Minibinder designs against a Desulfococcus hydrogenase maturation protease

Target, the Desulfococcus hydrogenase maturation protease: MPGRRKDPGLTPMMLIIAWGNPLRRDDGAGLRLGEMLERLWRERDGDVLHIAVHQLTPELAEDVARDDVSGIVFTDARVISAEGGNAQPGIRVHPLSAKSRALVFGHGLDPATIMACVRLLYHKAPPVWLATVPGVDFNHGEGLSETAEKALSSIPERLRDLGKKTVAGAPVMRNSRGSGGLVS

Starting binder: MSERFLSLLNYAEGEFAESFESRFQPILDRAIEDEDLTDEEIDELGEEFYEALEEYEQEAEEEEERR

All structures and binding effects below were computed, and none was tested experimentally.

Design 1. Modeling suggested that L to F at position 6, with Q to D at position 25, bound far more tightly than the starting binder. Binder F6 kept leucine's contacts with target E62 and L121, lost Y122, and added P58, E59 and A61. Position 25 traded a hydrogen bond to target T113 for a salt bridge with R101. Broader coverage or charge pairing could have explained the gain. This became the template, the best design so far and the basis for further substitutions.

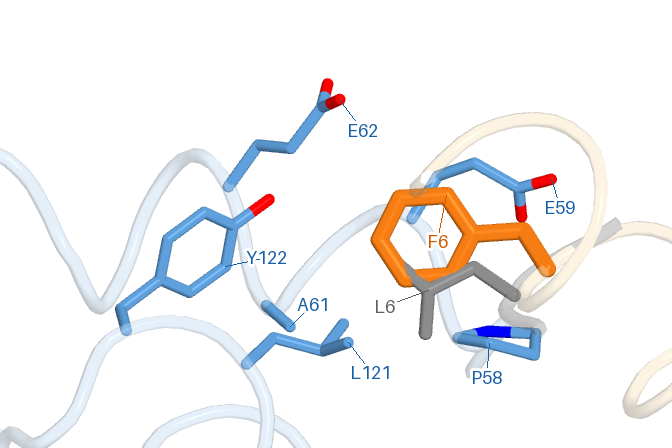
L to F at position 6 near target P58, E62 and L121, with the old side chain gray, the new one orange and target residues blue. Dashes in these pictures mark polar contacts in a single prediction; the text counts only contacts that most of the models share.

Design 2. Next came A to F at position 31 and E to S at position 35. Predicted binding was far worse than the template's, and the binder could not be placed reliably. Binder A31 had rested against target A116 and L120, its backbone hydrogen-bonded to R119, while loop residue E35 had only grazed R119. Phenylalanine may have been too bulky, though it was not tested alone.

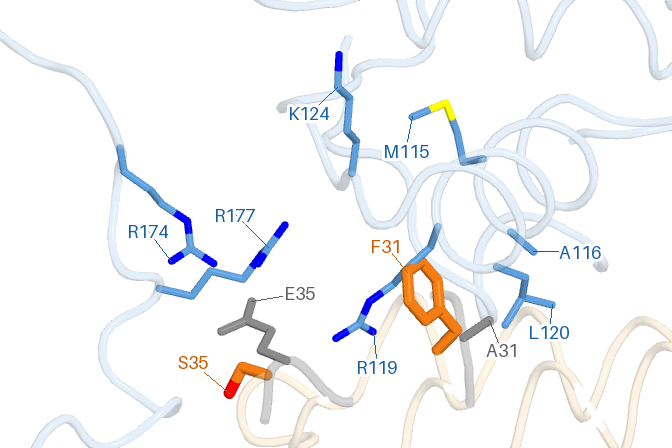
A to F at position 31 and E to S at position 35, overlaid on the template's pose near target A116, R119 and L120.

Design 3. With D to H at position 25 and I to V at position 42, the variant was predicted to bind far more weakly than the template. Its placement was uncertain. Histidine removed the negative charge facing target R101, and valine shortened a third-helix side chain that had met target R119, L120 and H123. Either could have mattered.

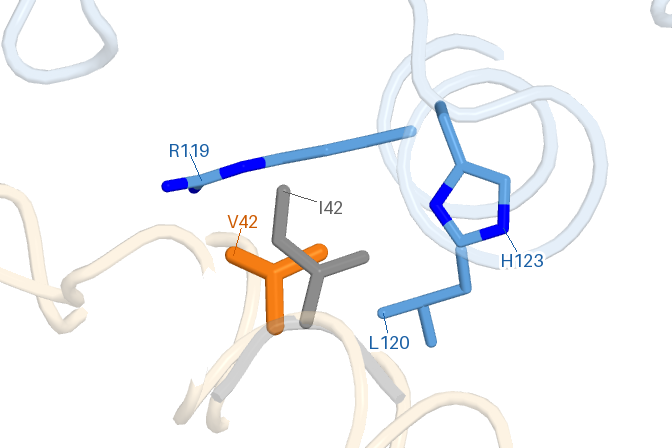
I to V at position 42 near target R119, L120 and H123.

Design 4. G to K at position 46 was strongly unfavorable for predicted binding. The binder's third-helix glycine had only brushed target L120, whereas lysine contacted L120 and L121. Putting a long, charged side chain against two leucines probably cost more than the extra contact returned.

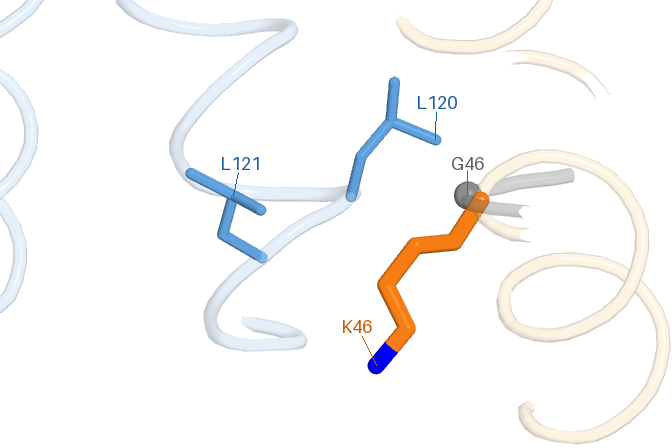
G to K at position 46 near target L120 and L121.

Design 5. The model indicated that F to I at position 6, with I to L at position 42, loosened binding relative to the template. Binder I6 no longer reached target A61 or L121, and L42 lost L120. Binder D39 also lost its hydrogen bond to target H123. Reduced hydrophobic coverage plausibly outweighed the contacts gained elsewhere.

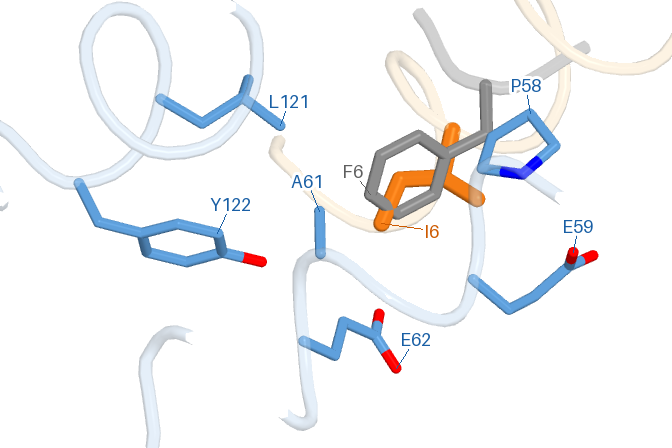
F to I at position 6 near target P58, A61 and L121.

Design 6. This design combined A to I at position 31 with D to E at position 34. It hurt predicted binding badly. Both binder positions kept their backbone hydrogen bonds to target R119, and I31 added a contact there, but binder L45 lost target L120. Crowding at position 31 would fit design 2 as well, though these modest changes did not explain so large a drop.

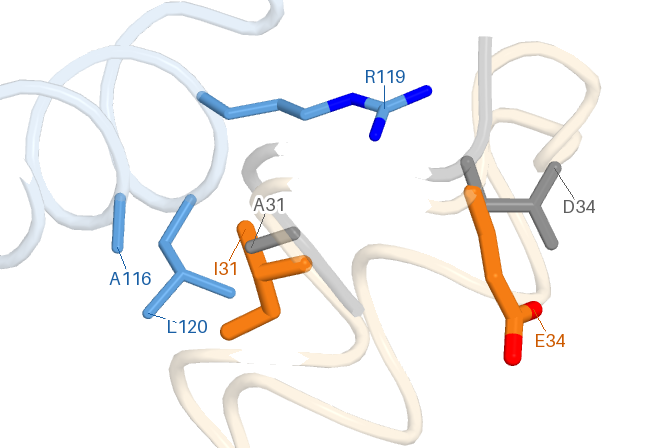
A to I at position 31 and D to E at position 34 near target A116, R119 and L120.

Design 7. Against the template, D to S at position 25 with I to L at position 42 gave much weaker modeled binding. Binder S25 replaced the salt bridge to target R101 with hydrogen bonds, and L42 again missed target L120. The binder shifted, losing contacts with target G108 and A112, so the penalty could not be traced to one site.

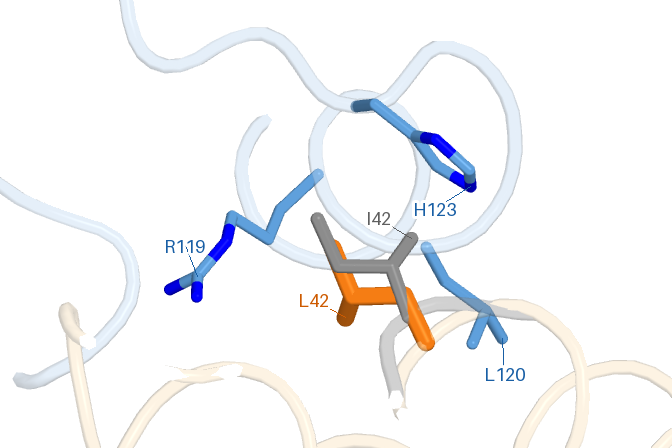
I to L at position 42 near target R119, L120 and H123.

Design 8. L to Y at position 28 was unfavorable for predicted binding. On the binder's second helix, tyrosine touched target T113 and A116 just as leucine had, while binder E13 lost target G108. The larger, more polar ring found no new partner, but the contacts offered no clear cause for the decline.

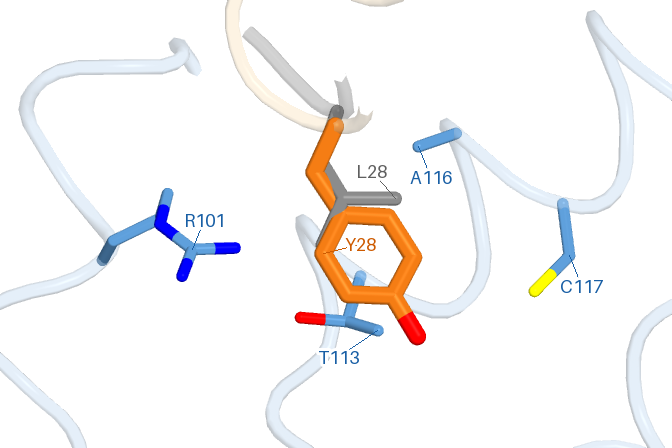
L to Y at position 28 near target T113 and A116.

Design 9. The modeled complex suggested that I to L at position 32 left binding about unchanged. Binder L32 kept target A112 and A116 and added A98 and M115. This nonpolar patch seemed to accept either shape, and the template kept isoleucine.

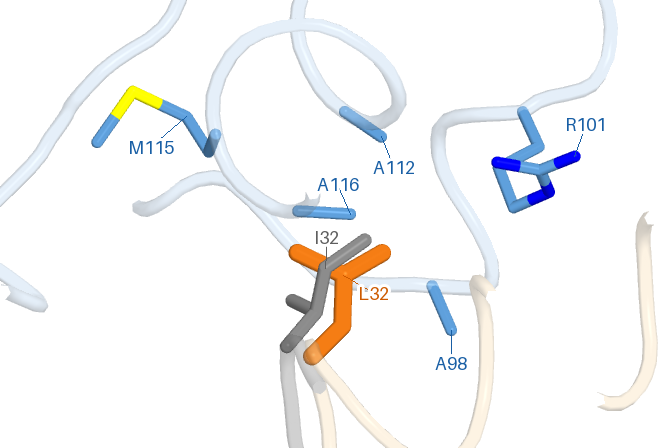
I to L at position 32 near target A98, A112, M115 and A116.

Design 10. Here F to I at position 6 was paired with L to V at position 45. The pair reduced predicted binding. Binder I6 lost target A61, E62 and L121, while V45 still reached L120. Together with design 5, this pointed to a preference for the aromatic ring, though isoleucine was never tested alone.

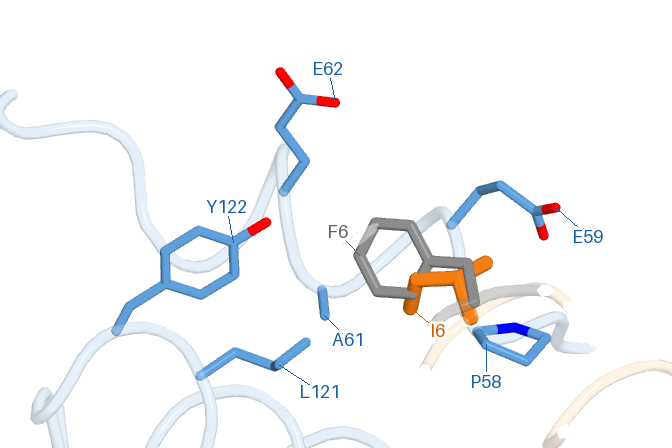
F to I at position 6 near target A61, E62 and L121.

Design 11. With D to S at position 39 and I to A at position 42, the variant was expected to bind far more weakly than the template. No dependable binding arrangement emerged. Binder D39 had hydrogen-bonded to target H123, and I42 had covered R119, L120 and H123. Shortening both probably removed much of the third helix's support.

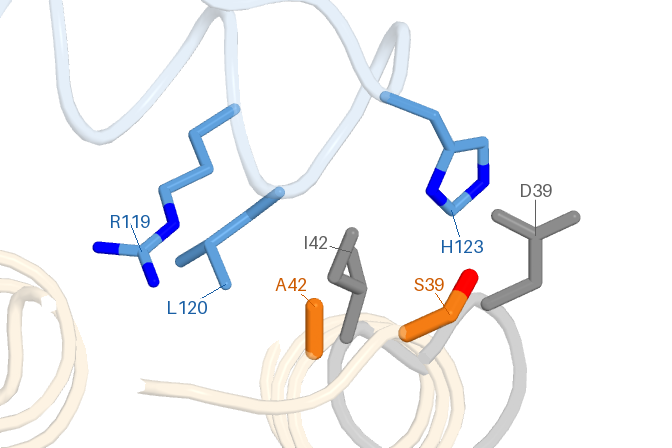
D to S at position 39 and I to A at position 42 near target R119, L120 and H123.

Design 12. D to Q at position 34 with L to R at position 37 was strongly unfavorable for modeled binding. In the binder's loop, Q34 lost the backbone hydrogen bond to target R119, although E33 formed one. Where L37 had lain against R119, arginine brought a second positive charge close, suggesting repulsion.

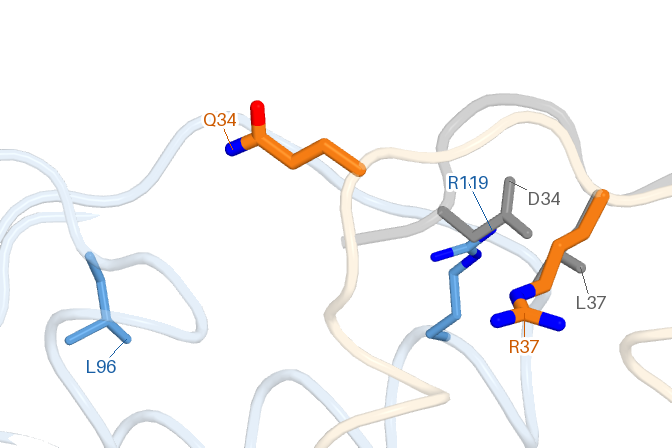
D to Q at position 34 and L to R at position 37 near target L96 and R119.

Design 13. Modeling suggested that L to D at position 37 greatly loosened binding compared with the template. The binder's position could not be resolved with confidence. Aspartate might have paired with target R119, yet both charges had now fared poorly here. Leucine probably served by covering the arginine's hydrocarbon stem or supporting the binder's loop.

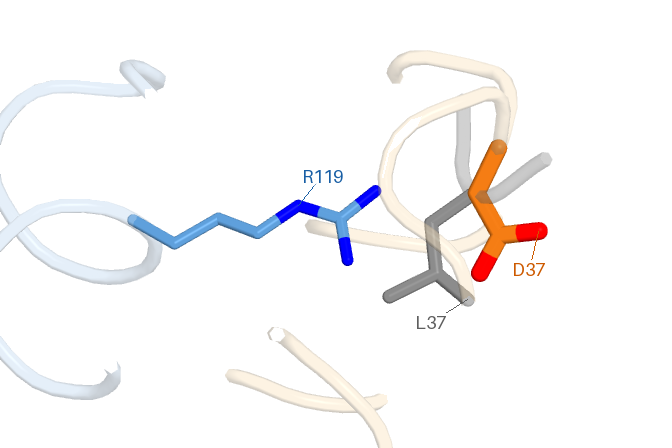
L to D at position 37, overlaid on the template's pose near target R119.

Design 14. Next was L to Q at position 45. It hurt predicted binding. Binder L45 had sat against target L120, which glutamine scarcely reached. A polar amide was likely a poor partner for that hydrophobic side chain.

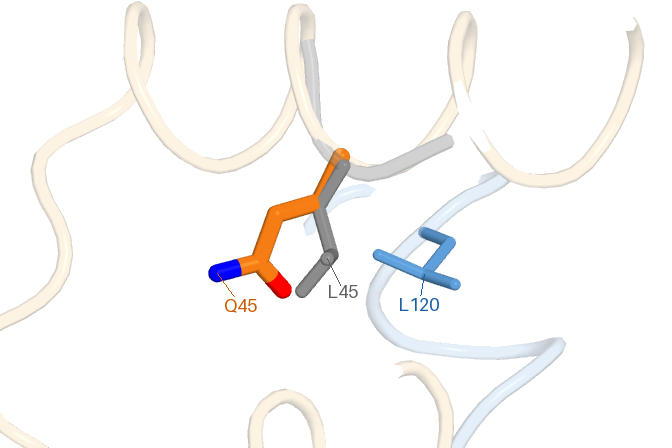
L to Q at position 45 near target L120.

Design 15. The variant with D to N at position 25 and E to P at position 35 was predicted to bind about as well as the template. Binder N25 still contacted target R101 without a salt bridge, and P35 remained marginal to R119. The charge at position 25 therefore appeared dispensable, at least alongside P35. The template was kept.

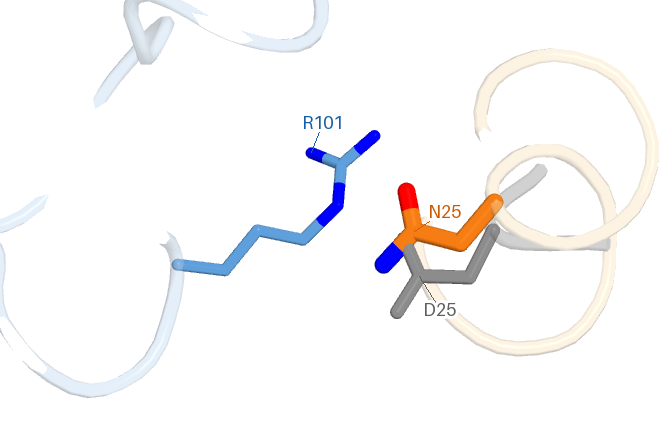
D to N at position 25 near target R101.

Design 16. S to L at position 2 was favorable for predicted binding. Binder S2 had only skimmed target E62 and Y122, but leucine met P58, L109, I114 and C117. The binder shifted, bringing M1 to target C117 and L120 while F6 left E59 and A61. Burying the leucine in this hydrophobic patch probably drove the gain, and the design became the template.

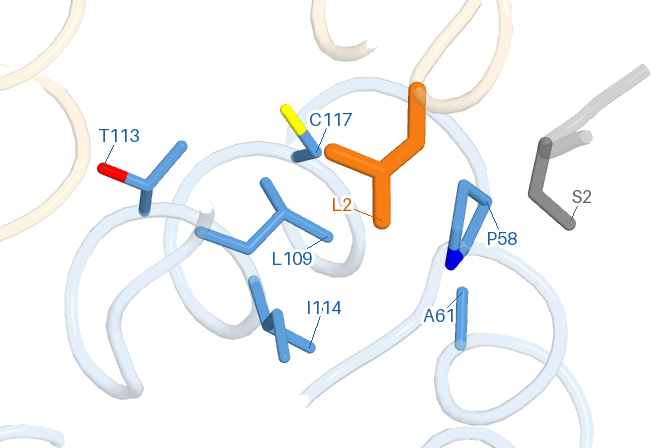
S to L at position 2 near target P58, L109, I114 and C117, with the old binder overlaid on the new pose.

Design 17. The model indicated that I to F at position 32, with D to E at position 39, tightened binding over the template. Binder F32 kept target A98 and A112 and exchanged S97, R101 and A116 for the hydrophobic L96 and M115. Binder E39 preserved the hydrogen bond to target H123. Elsewhere, binder F20 gained target L103, while M1 and L2 shed some contacts. The ring's new partners were a plausible cause, but neither substitution was isolated. Both were kept.

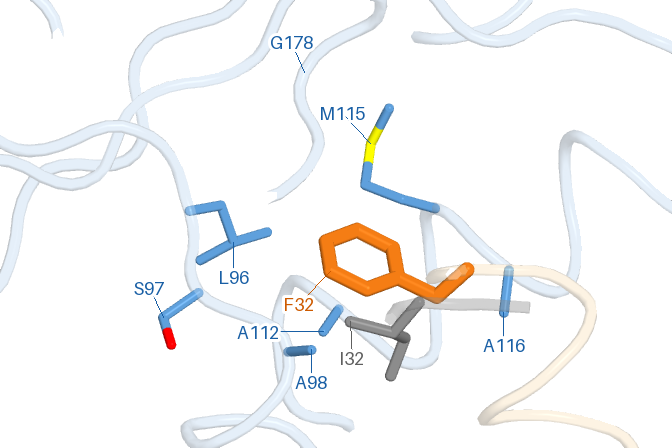
I to F at position 32 near target L96, A98, A112 and M115.

Design 17 was the best overall, carrying L2, F6, D25, F32 and E39. Its interface was modeled with confidence, and its predicted binding far exceeded the starting binder's.

Final binder: MLERFFSLLNYAEGEFAESFESRFDPILDRAFEDEDLTEEEIDELGEEFYEALEEYEQEAEEEEERR

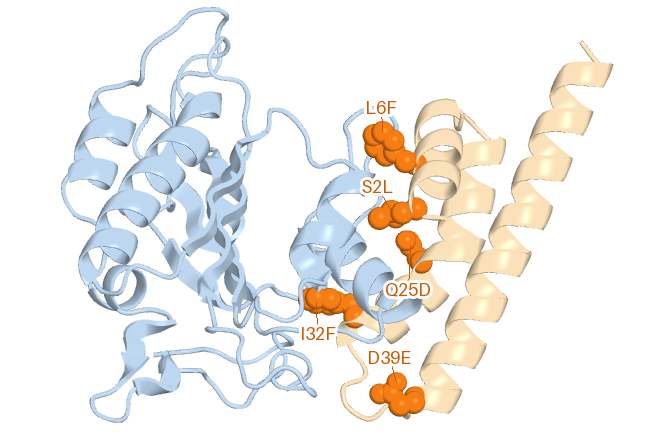
The final complex, with the target pale blue, the binder pale orange and side chains that differ from the start as orange spheres.

For this target, the predictions favored hydrophobic coverage by all three binder helices. On the first, L2 and F6 ended up against target P58 and L109, with F5, L9 and second-helix F20 covering nearby L103. On the second, they favored leucine at 28, a small alanine at 31 and a large nonpolar residue at 32, beside target A112 and M115. Around target R119, L120 and H123, they favored binder L37, I42 and L45, backbone hydrogen bonds from positions 31 and 34, and an acidic residue at 39. Aspartate or asparagine at 25 suited target R101.

The predictions argued most directly against tyrosine at binder position 28, aspartate at 37, glutamine at 45 and lysine at 46. Isoleucine at 6, histidine or serine at 25, bulk at 31, arginine at 37 and every replacement tried for I42 were also disfavored, though only in paired substitutions.